The target is the DNA-binding transcriptional activator DecR from Alphaproteobacteria.

Target sequence: MSDEIVTYDDYDRAILQQMQRNSAQALEELSEAVHLSRNAVWRRVKRLQDSVLLKARVALLDAQKIGLGLTVFVSISVRSHSKDWADQFTKVIRSLPQVQAAYRTSGHQDYLIKARVRDVQAYDDLYLRLISRIELADVSASFVTEELKDTTELPLP

Starting minibinder: SKKKIKLNKEGQREVKKVIEALLRMIKAEKNRKKKQELVDILIDILLTLDVPRKDQALAIQGFVDMGFGVEVHRDLKTGKLRKIHVEIRN

The predicted pose of the binder on its target:
Amino acid sequence: MSDEIVTYDDYDRAILQQMQRNSAQALEELSEAVHLSRNAVWRRVKRLQDSVLLKARVALLDAQKIGLGLTVFVSISVRSHSKDWADQFTKVIRSLPQVQAAYRTSGHQDYLIKARVRDVQAYDDLYLRLISRIELADVSASFVTEELKDTTELPLP
Amino acid sequence: SKKKIKLNKEGQREVKKVIEALLRMIKAEKNRKKKQELVDILIDILLTLDVPRKDQALAIQGFVDMGFGVEVHRDLKTGKLRKIHVEIRN
Repeated sequence: MSDEIVTYDDYDRAILQQMQRNSAQALEELSEAVHLSRNAVWRRVKRLQDSVLLKARVALLDAQKIGLGLTVFVSISVRSHSKDWADQFTKVIRSLPQVQAAYRTSGHQDYLIKARVRDVQAYDDLYLRLISRIELADVSASFVTEELKDTTELPLP
Repeated sequence: SKKKIKLNKEGQREVKKVIEALLRMIKAEKNRKKKQELVDILIDILLTLDVPRKDQALAIQGFVDMGFGVEVHRDLKTGKLRKIHVEIRN
């Protein structure tokens, strides 16, 4: 157990900035971009992976080009938050591949879900599957008409 | 819970035609006030008549395609459309 795994210097920062934009970049290209030897970059990447600060390398797809051009934010309220209910809710939302994110929030609503679907009909189908598997008090959907920014890149302090 | 006016099969076909016509009229209307009136009429139809879910989705898709802000609430016990907020954006 170590609480120091989040320590990173300016070279680590430059490496992570490059990798957040293109994690498939060849080691030689990354080395040139950050002005370190291949061996030095390799050691730093390994350390960042071992510390789980670099938690995954993934491909990002264009949702519109694969036919998932409609983003929906779903606000949910519930009457009660029993442990059994919360466990079931978590299982249900994790089982729905159209759900990209789910959060428990403060405020008037209890949860916020982000889904990507083809169209409004597909959202309605998702809604019916959701309410058939879990008891809810209220569900509202807001449909995204323009995506102004949606990035996985984190600003490194 | 609120009761909606039920439709027979002929009524269901006619309400679909009305929805499609209203969407065309809304899209074509240049006057903001008249556009809002048409949107309000379509919302009223969705909230007062027992419109088939497929045709509800057709109407909502139309608003989304026009770039309007849309928020939808359904009654969880009946599954019926309870509230729909539409914000015209030009």

Every structure and binding effect described here is computed, not measured.

## Mutant 1

A57F+Q61E+V70L+L76M ranks far lower than the starting design and is dropped. Originally, binder Ala57 and Gln61 rest against target Val120, binder Val70 pairs its backbone with target Phe143, and binder Leu76 lies across target Tyr127 and Leu136 through Val139. The mutant cannot be placed reliably on the target, so its contacts cannot show which swap is responsible.

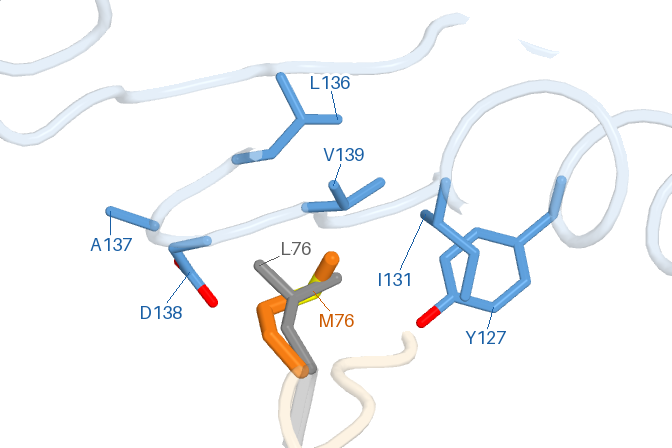
Binder swap L76M, with the old side chain in gray, the new one in orange, and target residues including Tyr127, Leu136 and Val139 in blue. Throughout, dashed lines are the polar contacts of just the one model drawn; some don't hold up in repeat predictions, and the text doesn't count them.

## Mutant 2

V72I+G79H is predicted to improve binding and becomes the best design so far. In the binder's first strand, Ile72 behaves like valine, pairing with the backbone of target Ala141 and touching Phe143. In the following loop, His79 reaches target Leu128 and Ile131, where glycine made no lasting contact. Covering this hydrophobic patch is a plausible source of the gain, although the swaps arrive together.

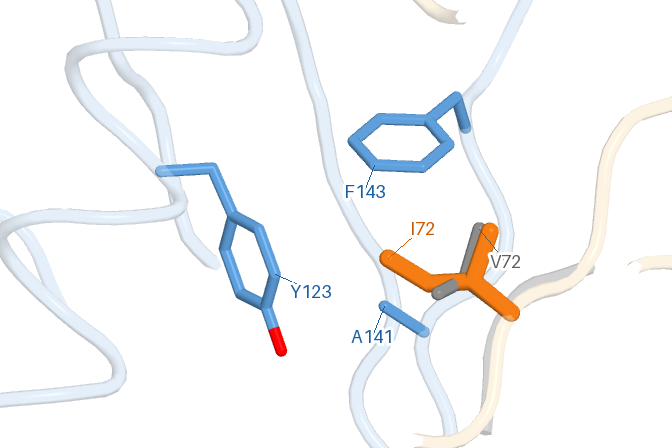
Binder swap V72I beside target Tyr123, Ala141 and Phe143.

## Mutant 3

I60L+H79Y ranks lower than the best design so far and is not kept. On the binder's third helix, Leu60 retains isoleucine's contact with target Val120 but loses Phe143. Binder Tyr79 leaves target Ile131, lies against Tyr127 and Leu128, and hydrogen-bonds to Asp124, while binder Arg53 loses touch with target Leu128. The new hydrogen bonds apparently do not repay the lost hydrophobic packing.

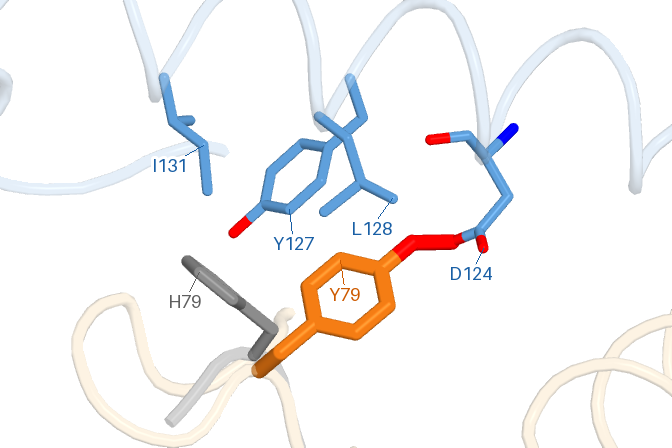
Binder swap H79Y with target Asp124, Tyr127, Leu128 and Ile131.

## Mutant 4

A57G+V64T+F68Y+H79M is predicted to impair binding and is set aside. Binder Gly57 and Thr64 only graze target Val120 and Phe143, respectively, where their predecessors sat closely. Binder Tyr68, like phenylalanine, just brushes target Thr145, and binder Met79 trades target Ile131 for Tyr127. The salt bridge from binder Arg53 to target Asp124 also disappears, and binder Leu76 loses some packing, leaving several possible causes.

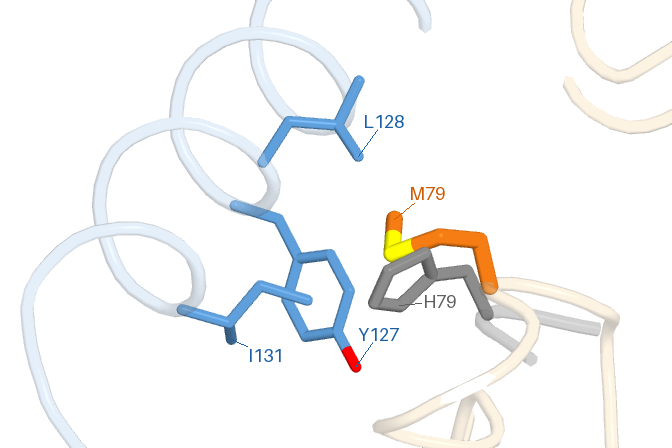
Binder swap H79M near target Tyr127, Leu128 and Ile131.

## Mutant 5

With R53Y+V64Q+V70L+R89W, the design ranks far lower, and no swap is retained. Binder Tyr53 hydrogen-bonds to the backbone of target Asp124 but has no charge to sustain arginine's salt bridge. Binder Gln64 leaves target Phe143 for target Leu70 and Val144, and binder Ile60 loses Phe143 too. Binder Trp89 gives up a hydrogen bond to target Thr145, while the binder's own Leu70 preserves valine's contacts. Both polar and hydrophobic losses may contribute.

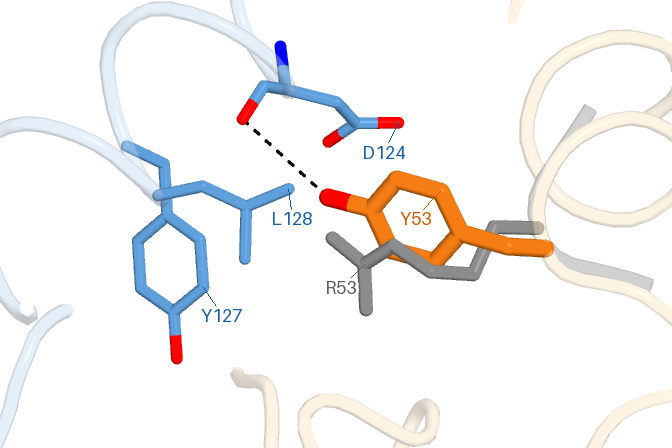
Binder swap R53Y facing target Asp124, Tyr127 and Leu128.

## Mutant 6

E71I+I72T leaves predicted binding essentially unchanged and is not adopted. Binder position 71 only skims target Ser140 through Ser142 with either side chain. Binder Thr72 loses isoleucine's contact with target Phe143 but keeps the backbone hydrogen bond to Ala141. Threonine is beta-branched and suits a strand, so preserving the pairing may be enough here.

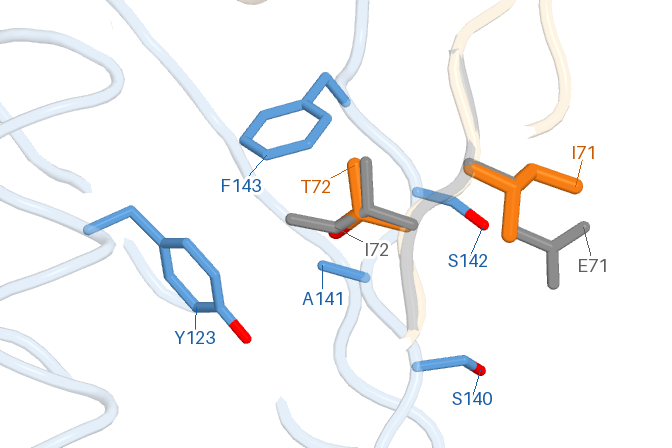
Binder swaps E71I+I72T alongside target Tyr123 and Ser140 through Phe143.

## Mutant 7

D44N ranks about level with the best design so far, which keeps its aspartate. This position on the binder's second helix makes no sustained target contact with either residue, consistent with its charge mattering little.

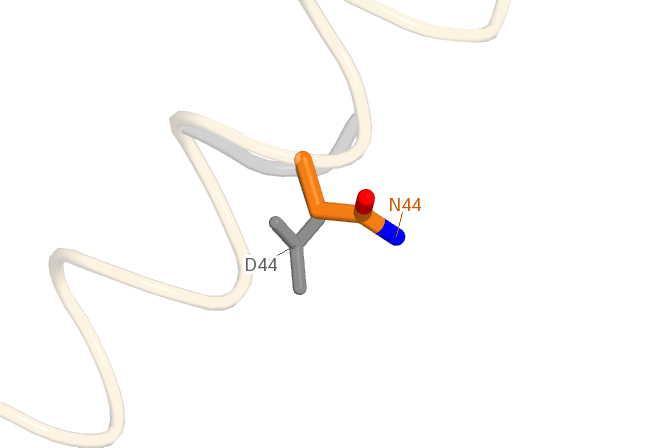
Binder swap D44N, with no target residue near enough to draw.

## Mutant 8

R74A is predicted to improve binding and is carried forward. Arg74, on the binder's first strand, formed a salt bridge with target Asp124. Alanine gives that up, still touches target Tyr127, and gains a backbone hydrogen bond with Val139. Binder Ile72 now nestles against target Ala141, and binder His79 hydrogen-bonds to target Tyr127 while releasing Leu128. A small side chain may let the strand and loop settle more comfortably, outweighing a salt bridge that requires ordering a long, flexible arginine.

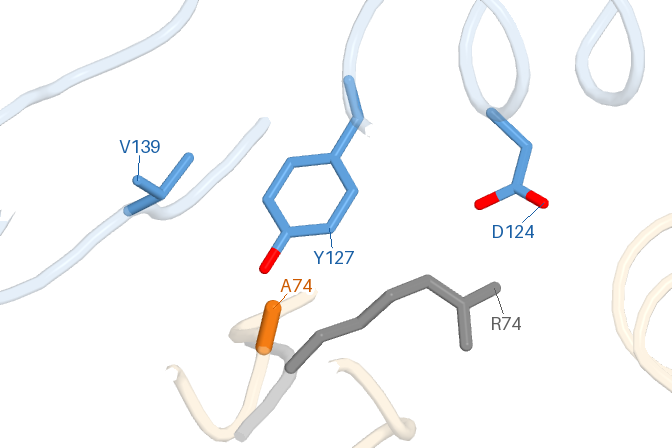
Binder swap R74A with target Asp124, Tyr127 and Val139.

## Mutant 9

Q61W+E71N+H73W+H79F ranks far lower and is discarded. Binder Trp61 spreads over target Leu70, Asp119 and Val120 but loses glutamine's hydrogen bond to the Val120 backbone. Binder Phe79 still meets target Ile131 but cannot hydrogen-bond to Tyr127. Binder Asn71 gains a hydrogen bond to target Ser142, and binder Trp73 stays on target Ser140. The lost hydrogen bonds or the added aromatic bulk could explain the drop.

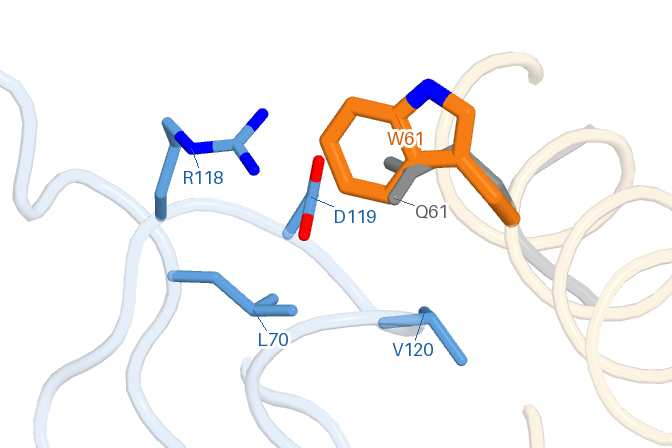
Binder swap Q61W among target Leu70, Arg118, Asp119 and Val120.

## Mutant 10

Q56V+A59G+K80H+R82K ranks higher, making it the best design so far. Binder positions 56 and 59 in the third helix and 80 in the loop have no persistent target contact before or after. On the binder's second strand, Lys82 inherits arginine's salt bridge with target Asp138. Binder Ile72 newly reaches target Tyr123, which suggests a subtle repositioning, but the contacts do not reveal which swap helps.

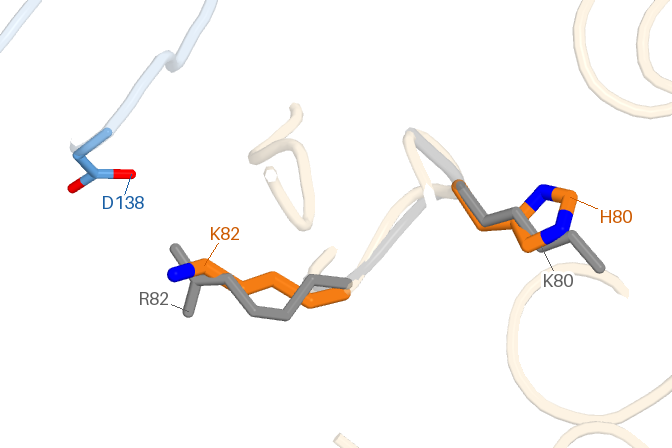
Binder swaps K80H+R82K shown with target Asp138.

## Mutant 11

A74F is predicted to impair binding, so alanine stays. Binder Phe74 still touches target Tyr127 but loses the backbone pairing with Val139. Binder His79 separates from target Tyr127, and binder Lys82 loses its salt bridge to target Asp138, which instead hydrogen-bonds to binder His73. As with arginine, a large side chain here seems to disturb the surrounding fit.

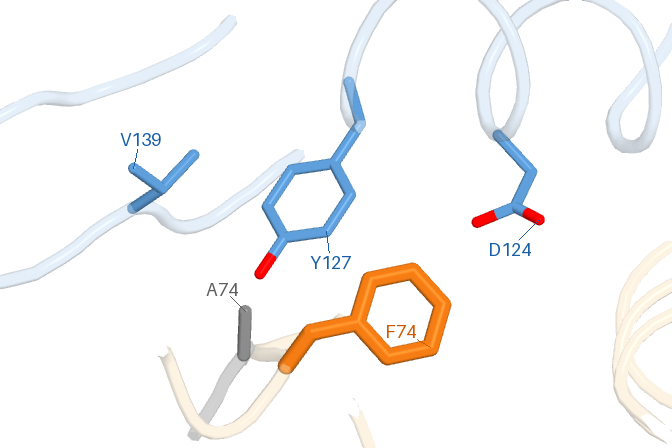
Binder swap A74F beside target Asp124, Tyr127 and Val139.

## Mutant 12

On its own, R53Y ranks far lower and is rejected. Binder Tyr53 touches target Asp124 but loses both the salt bridge and the contact with Leu128. Binder His79 picks up those two target residues, while binder Ala74 unpairs from target Val139 and binder Leu76 loses target Leu136 and Asp138. This isolates a swap from mutant 5 and suggests that arginine's charge and reach help seat the wider interface.

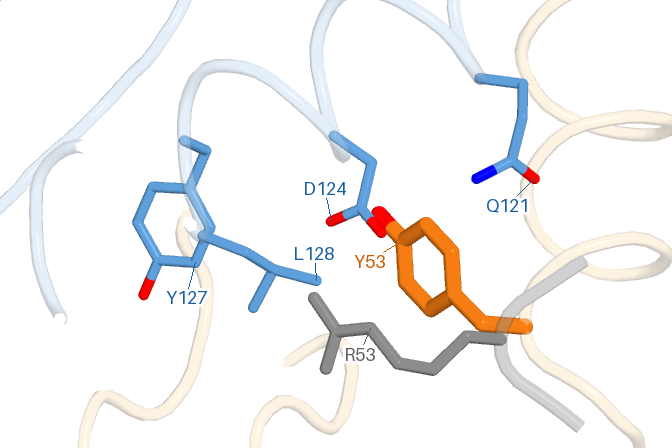
Binder swap R53Y with target Gln121, Asp124, Tyr127 and Leu128.

## Mutant 13

V18I+I72V+A74R+H79P is predicted to impair binding severely and goes no further. Binder position 18 remains outside the interface, and binder Val72 falls short of target Tyr123. Binder Arg74 regains its salt bridge to target Asp124 while staying paired with Val139, so that pairing does not require alanine. Binder Pro79 loses the hydrogen bond to target Tyr127 and scarcely reaches Ile131. Binder Leu76 also changes contacts, and binder Lys82 loses its salt bridge. Proline may reshape the loop, though its effect cannot be separated from arginine's return.

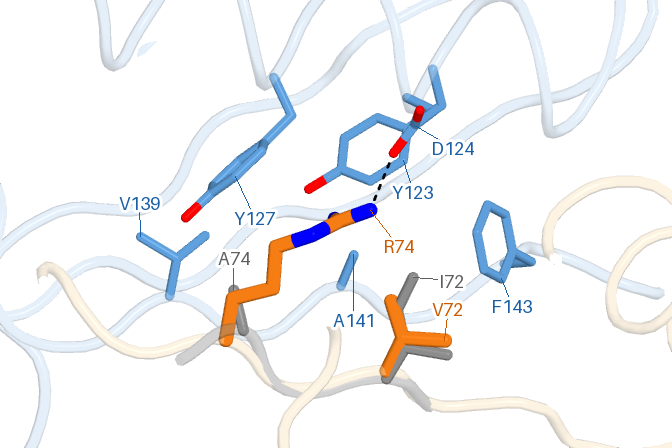
Binder swaps I72V+A74R near target Tyr123, Asp124, Tyr127, Val139, Ala141 and Phe143.

## Mutant 14

Q61Y+E71Y+L76W+H79F ranks far lower and is abandoned. The swaps replace binder Gln61 and His79, which hydrogen-bond to target Val120 and Tyr127, along with the binder's closely fitted Leu76 and peripheral Glu71. Aromatic crowding is conceivable, but no dependable bound arrangement emerges, so the new contacts are unknown.

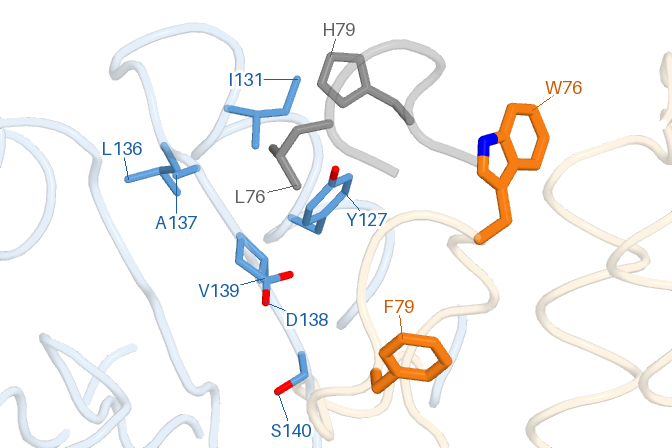
Binder swaps L76W+H79F, overlaid on the earlier design's pose, with target Tyr127, Ile131 and Leu136 through Ser140.

## Mutant 15

I72V+K82R makes no appreciable difference to the ranking, and the best design so far stands. Binder Val72 loses target Tyr123 but keeps Ala141 and Phe143, while binder Arg82 maintains the salt bridge to target Asp138. Both swaps restore starting residues, which hints that the gains in mutants 2 and 10 owe more to the accompanying changes.

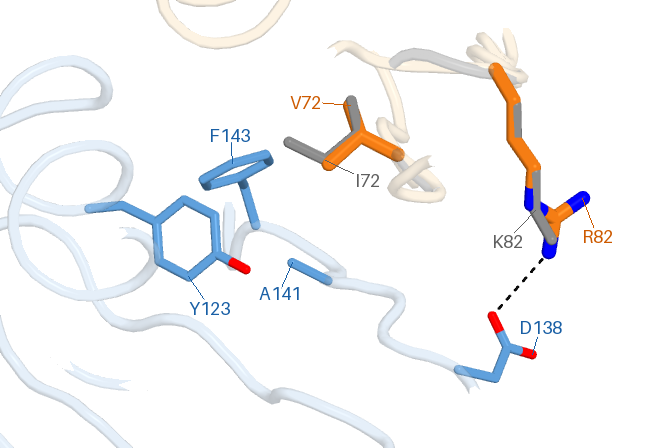
Binder swaps I72V+K82R with target Tyr123, Asp138, Ala141 and Phe143.

## The resulting design

The best design overall is mutant 10, which carries Q56V+A59G+V72I+R74A+G79H+K80H+R82K relative to the start. It ranks far higher than the starting design, and its interface is predicted with confidence.

Final sequence: SKKKIKLNKEGQREVKKVIEALLRMIKAEKNRKKKQELVDILIDILLTLDVPRKDVALGIQGFVDMGFGVEIHADLKTHHLKKIHVEIRN

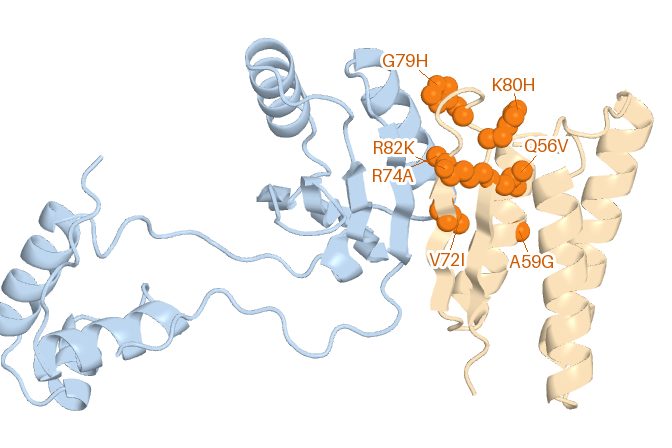
The whole final complex, with the target in pale blue, the binder in pale orange, and side chains that differ from the start as orange spheres.

## What the target wants

The predictions favor a binder that pairs a strand with the target's strand and lays a helix and a loop against the neighboring target helix. Binder Val70, Ala74 and the intervening Ile72 supply backbone hydrogen bonds to target Phe143, Val139 and Ala141, respectively. Position 72 appears to accept any of the beta-branched residues, whereas position 74 favors alanine over arginine or phenylalanine.

On the binder's helix, the clearest preference is for positively charged Arg53 opposite target Asp124. The predictions also favor keeping nonpolar Ala57, Ile60 and Val64 over target Val120 and Phe143, and binder Gln61 as a hydrogen-bond donor to the Val120 backbone. In the binder's loop, they favor aliphatic Leu76 against target Leu136 through Val139, and His79, which both touches target Ile131 and hydrogen-bonds to Tyr127. Apart from Arg53, these helix and loop preferences rest on combined swaps and are less certain. At binder position 82, either lysine or arginine serves target Asp138.

The changes to avoid are tyrosine at binder position 53, bulk at 74 and, more tentatively, replacing Gln61, Leu76 or His79. Every mutant that introduces phenylalanine, tyrosine or tryptophan at this interface ranks lower.